# A nanobody against a Stenotrophomonas ArsR family regulator

The starting design was a 118-residue nanobody (VHH) that sat across a mostly helical patch of its target, an ArsR family transcriptional regulator from Stenotrophomonas. All structures and changes in binding described here came from computation, not experiment.

Target sequence: MSKKTFADRLKADRRLVLLRLLNEQPGKQANSSTLHAGLQFVHIVAERHEVIDDLRFLQMHQLVELEQLGDVNPDLYGVKLRSRGMDIVAGLVEVEGISPARRP

Starting nanobody: EVQLVESGGGLVQPGGSLRLSCAASDYTFGIILMGWYRQAPGKGREFVAAIGSGGLTLYADSVKGRFTISRDNSKNTVYLQMNSLRAEDTAVYYCAALGAGSSSQLYWGQGTQVTVSS

The predicted pose of the binder on its target:
């Protein structure tokens, strides 16, 4: 039925990179600003709201936990990778809307 | 404060190879990513490749299959192996690092010139 658009593929790729960035962090956690900077560092251009939308998508699929970190900056979240999210990075689980991790 | 020192640039013929190195020192916060950008005369700075501590690698489309980024975590050193070099690869290559601190600080090296010319 639905064909994946170029935009859908870009979002799916970006979401995988977010999970991979988290997976490399001590404690498997980082704040949303750090994750956005990580995307920019690897030339994945996204607005702040798009990164937050991706993180909410990941939370909805129980791949990450989100915690709002302050009253002053409502767009700043602490993000912690859940075990199911680690399984995505390892290629053990696939979720529609997230690019699959490469298999051995 | 993070200091990045590049080495390995030089003059090479088309089709040749060079290996760039970047050593990181004097950091208080962890490094999330290290990588390479390049800037040709009259152009903006362009992403080349990045590597994370856990094996994440990403490349610009223009260098995929020709360049390989690698990391020696024991030395906090990143390498860029550049093969099948072309004239359009001529640029100043900058090492970059993204720190994990509260401000997600971006650090740059001084740059090393790579010139591909017959």
């Amino acid at each position: 039925m639905s064909k994946k658009t170029f935009a859908d593929r870009l979002k799916a790729d970006r979401r995988l990179v977010l999970l991979r960035l988290l997976n490399e962090q001590p404690g498997k956690q980082a704040n949303s600003s750090t994750l956005h900077a990580g995307l920019q560092f690897v030339h994945i251009v996204a607005e702040r709201h798009e990164v937050i939308d991706d993180l909410r998508f990941l939370q909805m699929h129980q791949l990450v936990e989100l915690e709002q970190l302050g009253d002053v900056n409502p767009d700043l979240y602490g993000v912690k990778l859940r075990s199911r999210g680690m399984d995505i990075v390892a290629g053990l689980v696939e979720v529609e809307g997230i690019s699959p991790a490469r298999r051995p | 404060e993070v200091q990045l020192v590049e080495s390995g640039g030089g003059l090479v013929q088309p089709g040749g190879s060079l290996r760039l190195s970047c050593a990181a020192s004097d950091y208080t916060f962890g490094i999330i990513l290290m990588g390479w950008y390049r800037q040709a005369p009259g152009k903006g700075r362009e992403f080349v490749a990045a590597i994370g501590s856990g094996g994440l690698t990403l490349y610009a489309d223009s260098v995929k299959g020709r360049f390989t980024i690698s990391r020696d975590n024991s030395k906090n050193t990143v390498y860029l192996q550049m093969n099948s070099l072309r004239a359009e690869d001529t640029a100043v290559y900058y090492c970059a690092a993204l720190g994990a601190g509260s401000s997600s600080q971006l650090y740059w090296g001084q740059g090393t010139q790579v010139t591909v010319s017959s």

Numbering runs sequentially along each chain, without an antibody scheme. The target's Phe41 lay among the binder's Leu33, Ala50, Ala96, Leu98 and Leu106, its backbone hydrogen-bonded to framework Tyr37. Beside it, framework Phe47 rested against target Val42 and His43. CDR2 held the target's Glu24 through backbone hydrogen bonds from residues 53 to 56, while CDR3 reached target Thr34 and Ala37.

## The CDR2 turn

The first round combined S53R and G54R, and the design ranked better. Both positions kept their backbone hydrogen bonds to target Glu24. Arg53 now lay against the target's Pro26, while Arg54 leaned on Glu24 and hydrogen-bonded to the backbone of Asn23. These additions apparently outweighed the closeness of Arg54 to the positively charged target Lys28, as well as the loss of contacts from binder Leu33 to Gly38 and from binder Ser104 to Thr34. This design became the parent, the best so far and the basis for further substitutions.

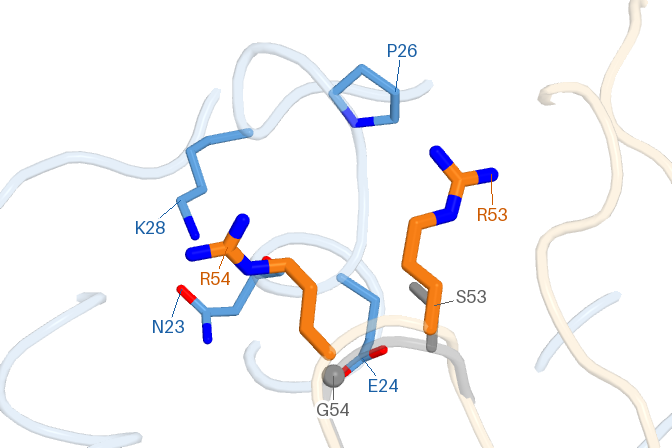
S53R and G54R beside target Asn23, Glu24, Pro26 and Lys28, with old side chains in gray, new ones in orange and target residues in blue. Each close-up shows one of several predicted models, with close polar atoms joined by dashes; the text follows the consensus of the predictions, so the two can differ.

## CDR1 and CDR3 around target Phe41

Round two paired G35S with L98P, and predicted affinity was far lower. In the parent, Gly35 grazed target Phe41, and Leu98 covered both Ala37 and Phe41. The variant could not be placed reliably on the target. Serine may have crowded the ring, or proline may have distorted CDR3.

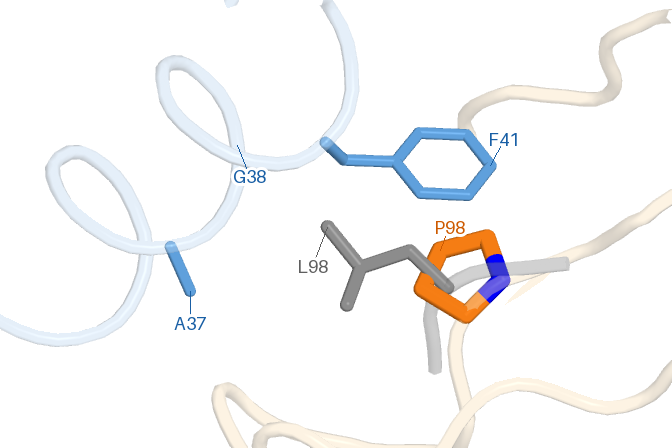
L98P with target Ala37, Gly38 and Phe41.

G35E and S102R came next and ranked far worse, again without a dependable binding geometry. Binder Ser102 had made no lasting contact, whereas a glutamate at 35 would bring bulk and charge close to target Phe41. Both results would fit a need for glycine there, though neither isolated it.

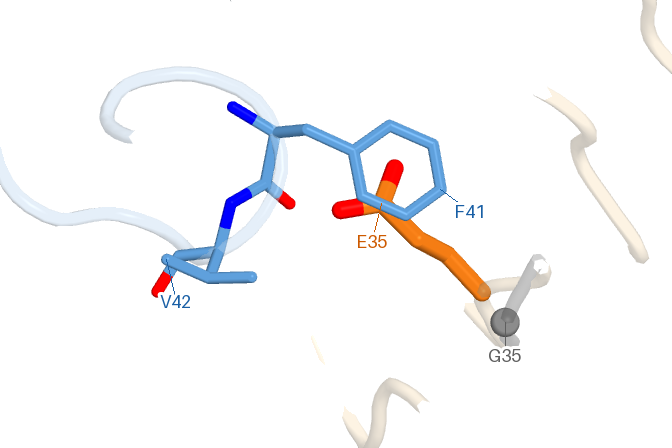
G35E, overlaid on the parent's pose, with target Phe41 and Val42.

A97Y, tried alone, was disfavored by the calculation. Like the alanine, the tyrosine only brushed target Phe41. Meanwhile, binder Arg54 lost its hydrogen bond to Asn23 and binder Leu58 came away from Val17, suggesting that the extra bulk shifted how the nanobody sat.

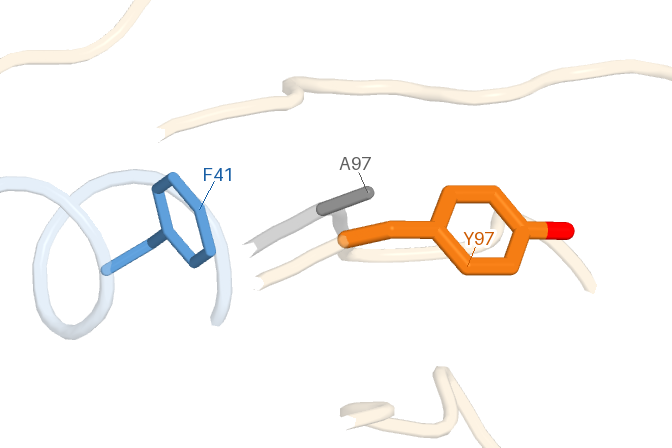
A97Y near target Phe41.

With S104G, the ranking was essentially unchanged, and the parent was kept. The serine had only skimmed target Thr34 and Ala37, and glycine still skimmed Ala37, so the hydroxyl seemed to contribute little in this parent.

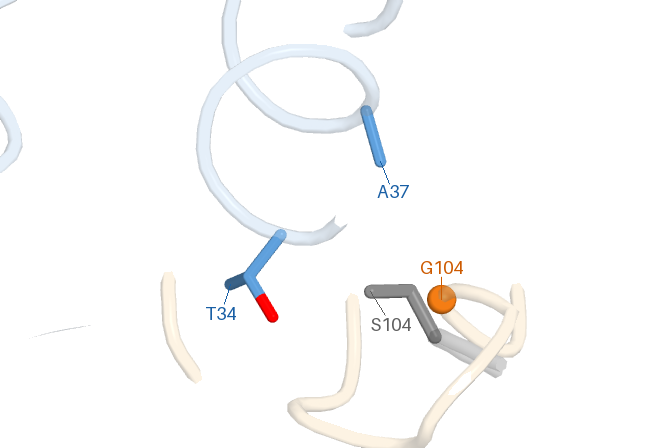
S104G with target Thr34 and Ala37.

L106I left predicted affinity about where it was and was not adopted. Either isomer packed against target Phe41, and binder Tyr37 gained contact with that residue to no evident benefit. This side of the pocket appeared to tolerate a change in hydrophobic shape.

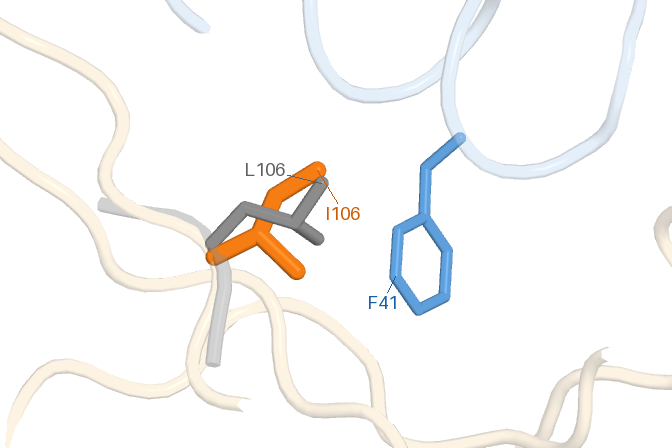
L106I beside target Phe41.

## The CDR2 flanks and binder Leu33

In round seven, L56D with S102Y was strongly disfavored. Binder Leu56 had lain along target Arg20 and Glu24 while its backbone bonded to Glu24, and Ser102 had no regular partner. No trustworthy complex emerged. An aspartate might in principle pair with Arg20, but it would also remove nonpolar surface and put a negative charge beside Glu24, a plausible cost that could not be separated from the tyrosine's effect.

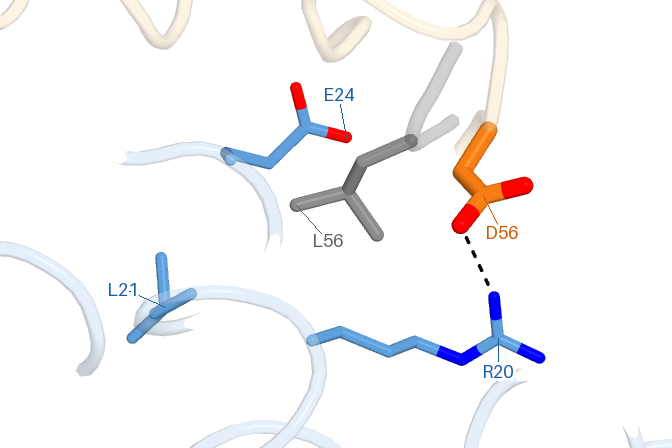
L56D with target Arg20, Leu21 and Glu24.

The combination of L33I and G101P ranked worse. Leucine had bridged target Leu21 and Phe41, but isoleucine, which branches nearer the backbone, reached only Phe41. Binder Leu58 also lost Val17. Pro101 made a backbone hydrogen bond to target Thr34, where glycine had held no stable contact, but this apparently did not repay the lost packing.

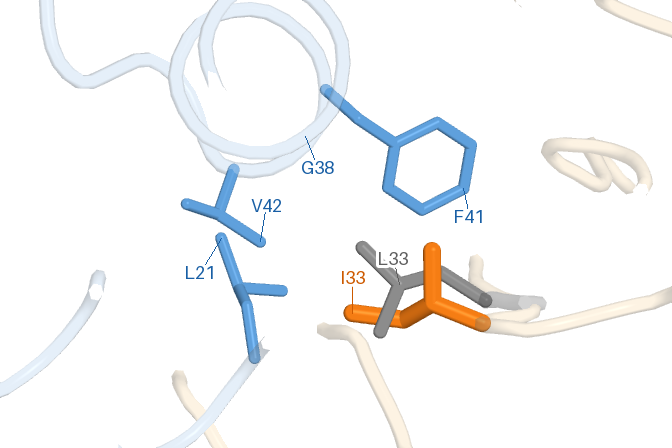
L33I among target Leu21, Gly38, Phe41 and Val42.

G52R together with T57I gave much lower predicted affinity. The parent's Gly52 had only light contact with target Glu24, as did Thr57 with Arg20, and the variant's placement was too uncertain to interpret. Perhaps an arginine had no room at the entrance to the turn that held Glu24, although the isoleucine may also have mattered.

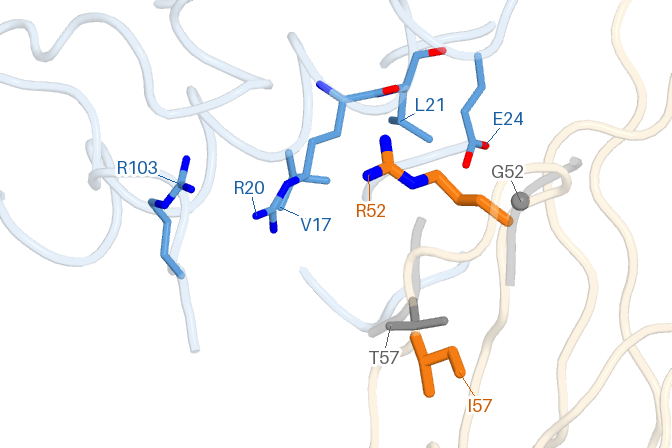
G52R and T57I with target Val17, Arg20, Leu21, Glu24 and Arg103.

Round ten introduced L33Q and A96F, and the result ranked far below the parent. Both original residues had touched target Phe41, and Leu33 had also met Leu21. With no credible arrangement to inspect, the likely reading is that glutamine made a greasy pocket polar, that phenylalanine filled space needed by the target's ring, or both.

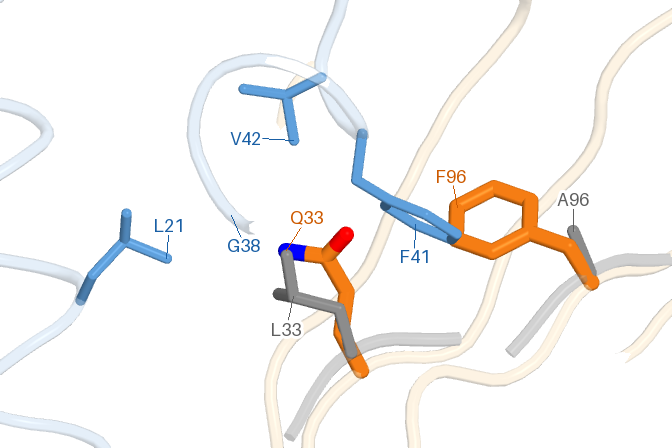
L33Q and A96F, overlaid on the parent's pose, with target Leu21, Gly38, Phe41 and Val42.

## The CDR3 and CDR2 edges

S103P and S104P were favored by the calculation, and both entered the parent. Position 103 still had no persistent contact, but Pro104 settled against target Ala37, which the serine had merely grazed, and binder Leu33 regained Gly38. Proline restricts backbone motion, so the pair may have steadied CDR3 in a suitable shape.

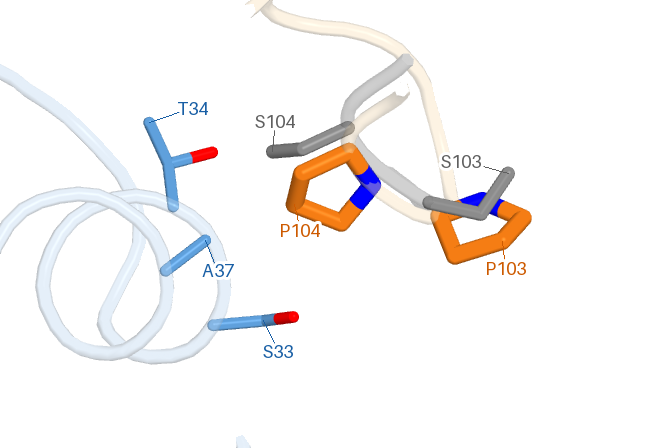
S103P and S104P with target Ser33, Thr34 and Ala37.

On that background, L58F raised predicted affinity. In the parent, Leu58 now touched only target Val42, whereas phenylalanine spanned Val17 and Val42. The larger ring probably filled the hydrophobic space between the two helices more completely, and it was carried forward.

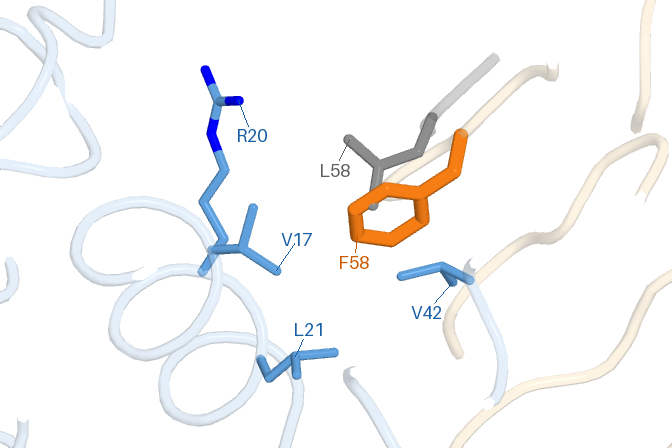
L58F with target Val17, Arg20, Leu21 and Val42.

Round thirteen, the reversion R54G, ranked about level with the parent. Glycine kept the backbone hydrogen bond to target Glu24, gave up the packing there and the bond to Asn23, and removed the charge near Lys28. Elsewhere, binder Leu33 gained Val42 and binder Ile32 lost Thr34. The arginine's benefits and costs may have roughly cancelled, hinting that Arg53 mattered more in the first round. The parent retained Arg54.

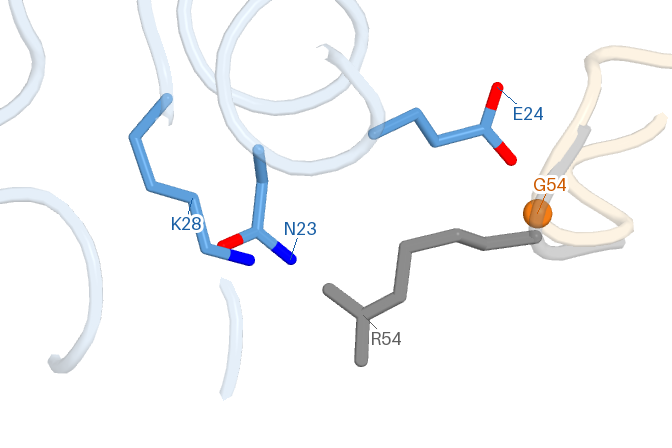
R54G beside target Asn23, Glu24 and Lys28.

## Side chains along the target helices

Predicted affinity was lower with L98A. Alanine still contacted target Ala37 and Phe41, and binder Ile32 even picked up target Leu21 and Leu35. The contacts alone therefore did not explain the drop, though a methyl group presumably buried less of the patch than leucine had.

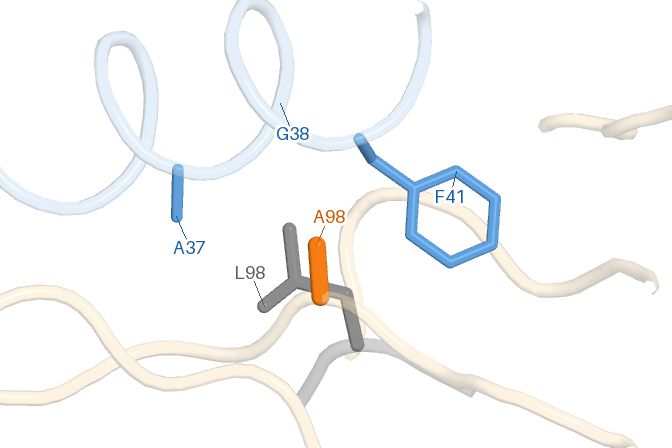
L98A with target Ala37, Gly38 and Phe41.

L56K ranked worse than the parent. Lysine preserved the packing against target Arg20 and Glu24 and the backbone bond to Glu24, but set a positive charge near Arg20. Binder Phe58 lost Val17, and binder Ile32 lost Thr34. Taken with the earlier aspartate variant, this suggested that a neutral side chain suits a site where either charge would meet a like-charged neighbor.

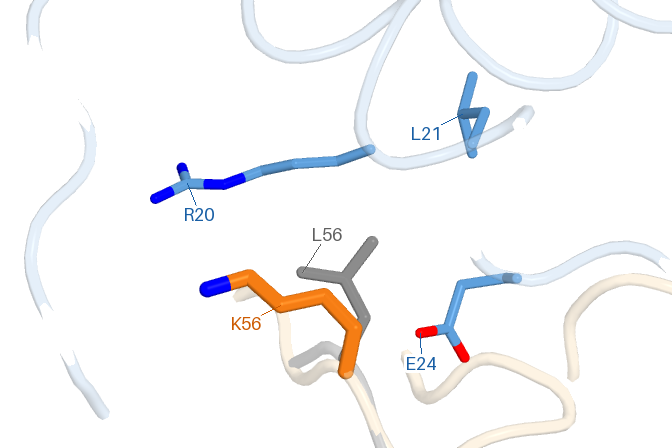
L56K with target Arg20, Leu21 and Glu24.

P104A made no appreciable difference to the ranking, so proline stayed. In this parent, Pro104 rested on target Ser33 and Ala37, whereas alanine scarcely reached Ala37. That packing seemed dispensable, and the earlier gain from the two prolines may have owed more to Pro103 or to loop shape.

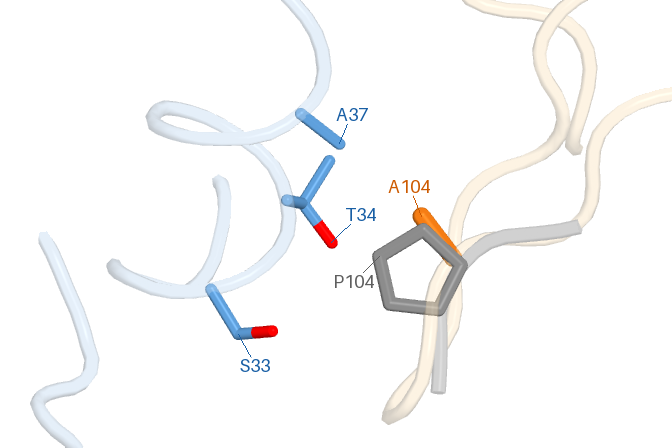
P104A with target Ser33, Thr34 and Ala37.

Round seventeen joined L33W with R53H, and the calculation disfavored it. Tryptophan kept the leucine's contacts with target Leu21, Gly38 and Phe41, adding Val42 and a hydrogen bond to the Gly38 backbone. Histidine kept the backbone bond to target Glu24 but lost the arginine's packing against Glu24 and Pro26. That loss, strain from the bulky indole, or both could have been responsible.

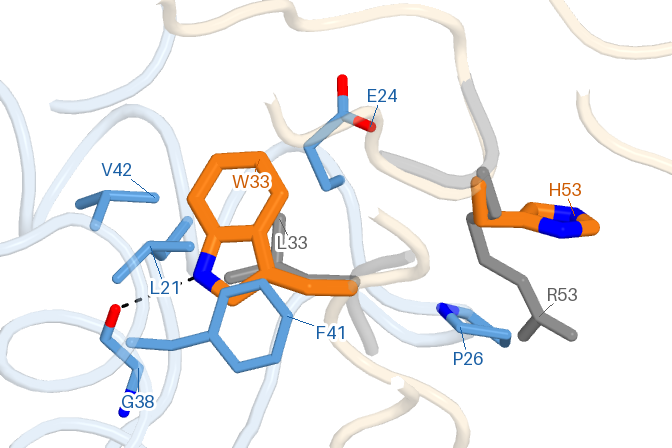
L33W and R53H with target Leu21, Glu24, Pro26, Gly38, Phe41 and Val42.

## The whole interface

The best design came from round twelve and carried S53R, G54R, L58F, S103P and S104P. It ranked far better than the start, and its interface was predicted with confidence.

Final nanobody: EVQLVESGGGLVQPGGSLRLSCAASDYTFGIILMGWYRQAPGKGREFVAAIGRRGLTFYADSVKGRFTISRDNSKNTVYLQMNSLRAEDTAVYYCAALGAGSPPQLYWGQGTQVTVSS

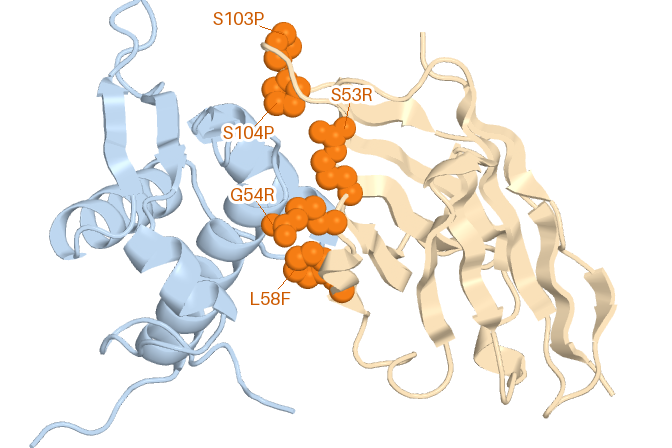
The final complex, with the target in pale blue, the binder in pale orange and the side chains that differ from the start as orange spheres.

The predictions favored a binder that surrounds the target's Phe41 with a hydrophobic pocket: leucines at 33 and 98, leucine or isoleucine at 106, and small residues at 35, 50 and 96, with framework Tyr37 and Phe47 alongside. The other anchor was the CDR2 backbone around target Glu24, best supported by Arg53 reaching Pro26, an uncharged leucine at 56 beside Arg20, and phenylalanine at 58 bridging Val17 and Val42. The CDR3 proline pair was favored, although positions 54 and 104 each accepted a smaller residue.

The clearest things to avoid, each tested alone, were a bulky tyrosine at binder position 97, a shortened side chain at 98 and a positive charge at 56. Paired substitutions also argued, less directly, against enlarging Gly35, Gly52 or Ala96, replacing Leu33, or placing an acid at 56 or a proline at 98.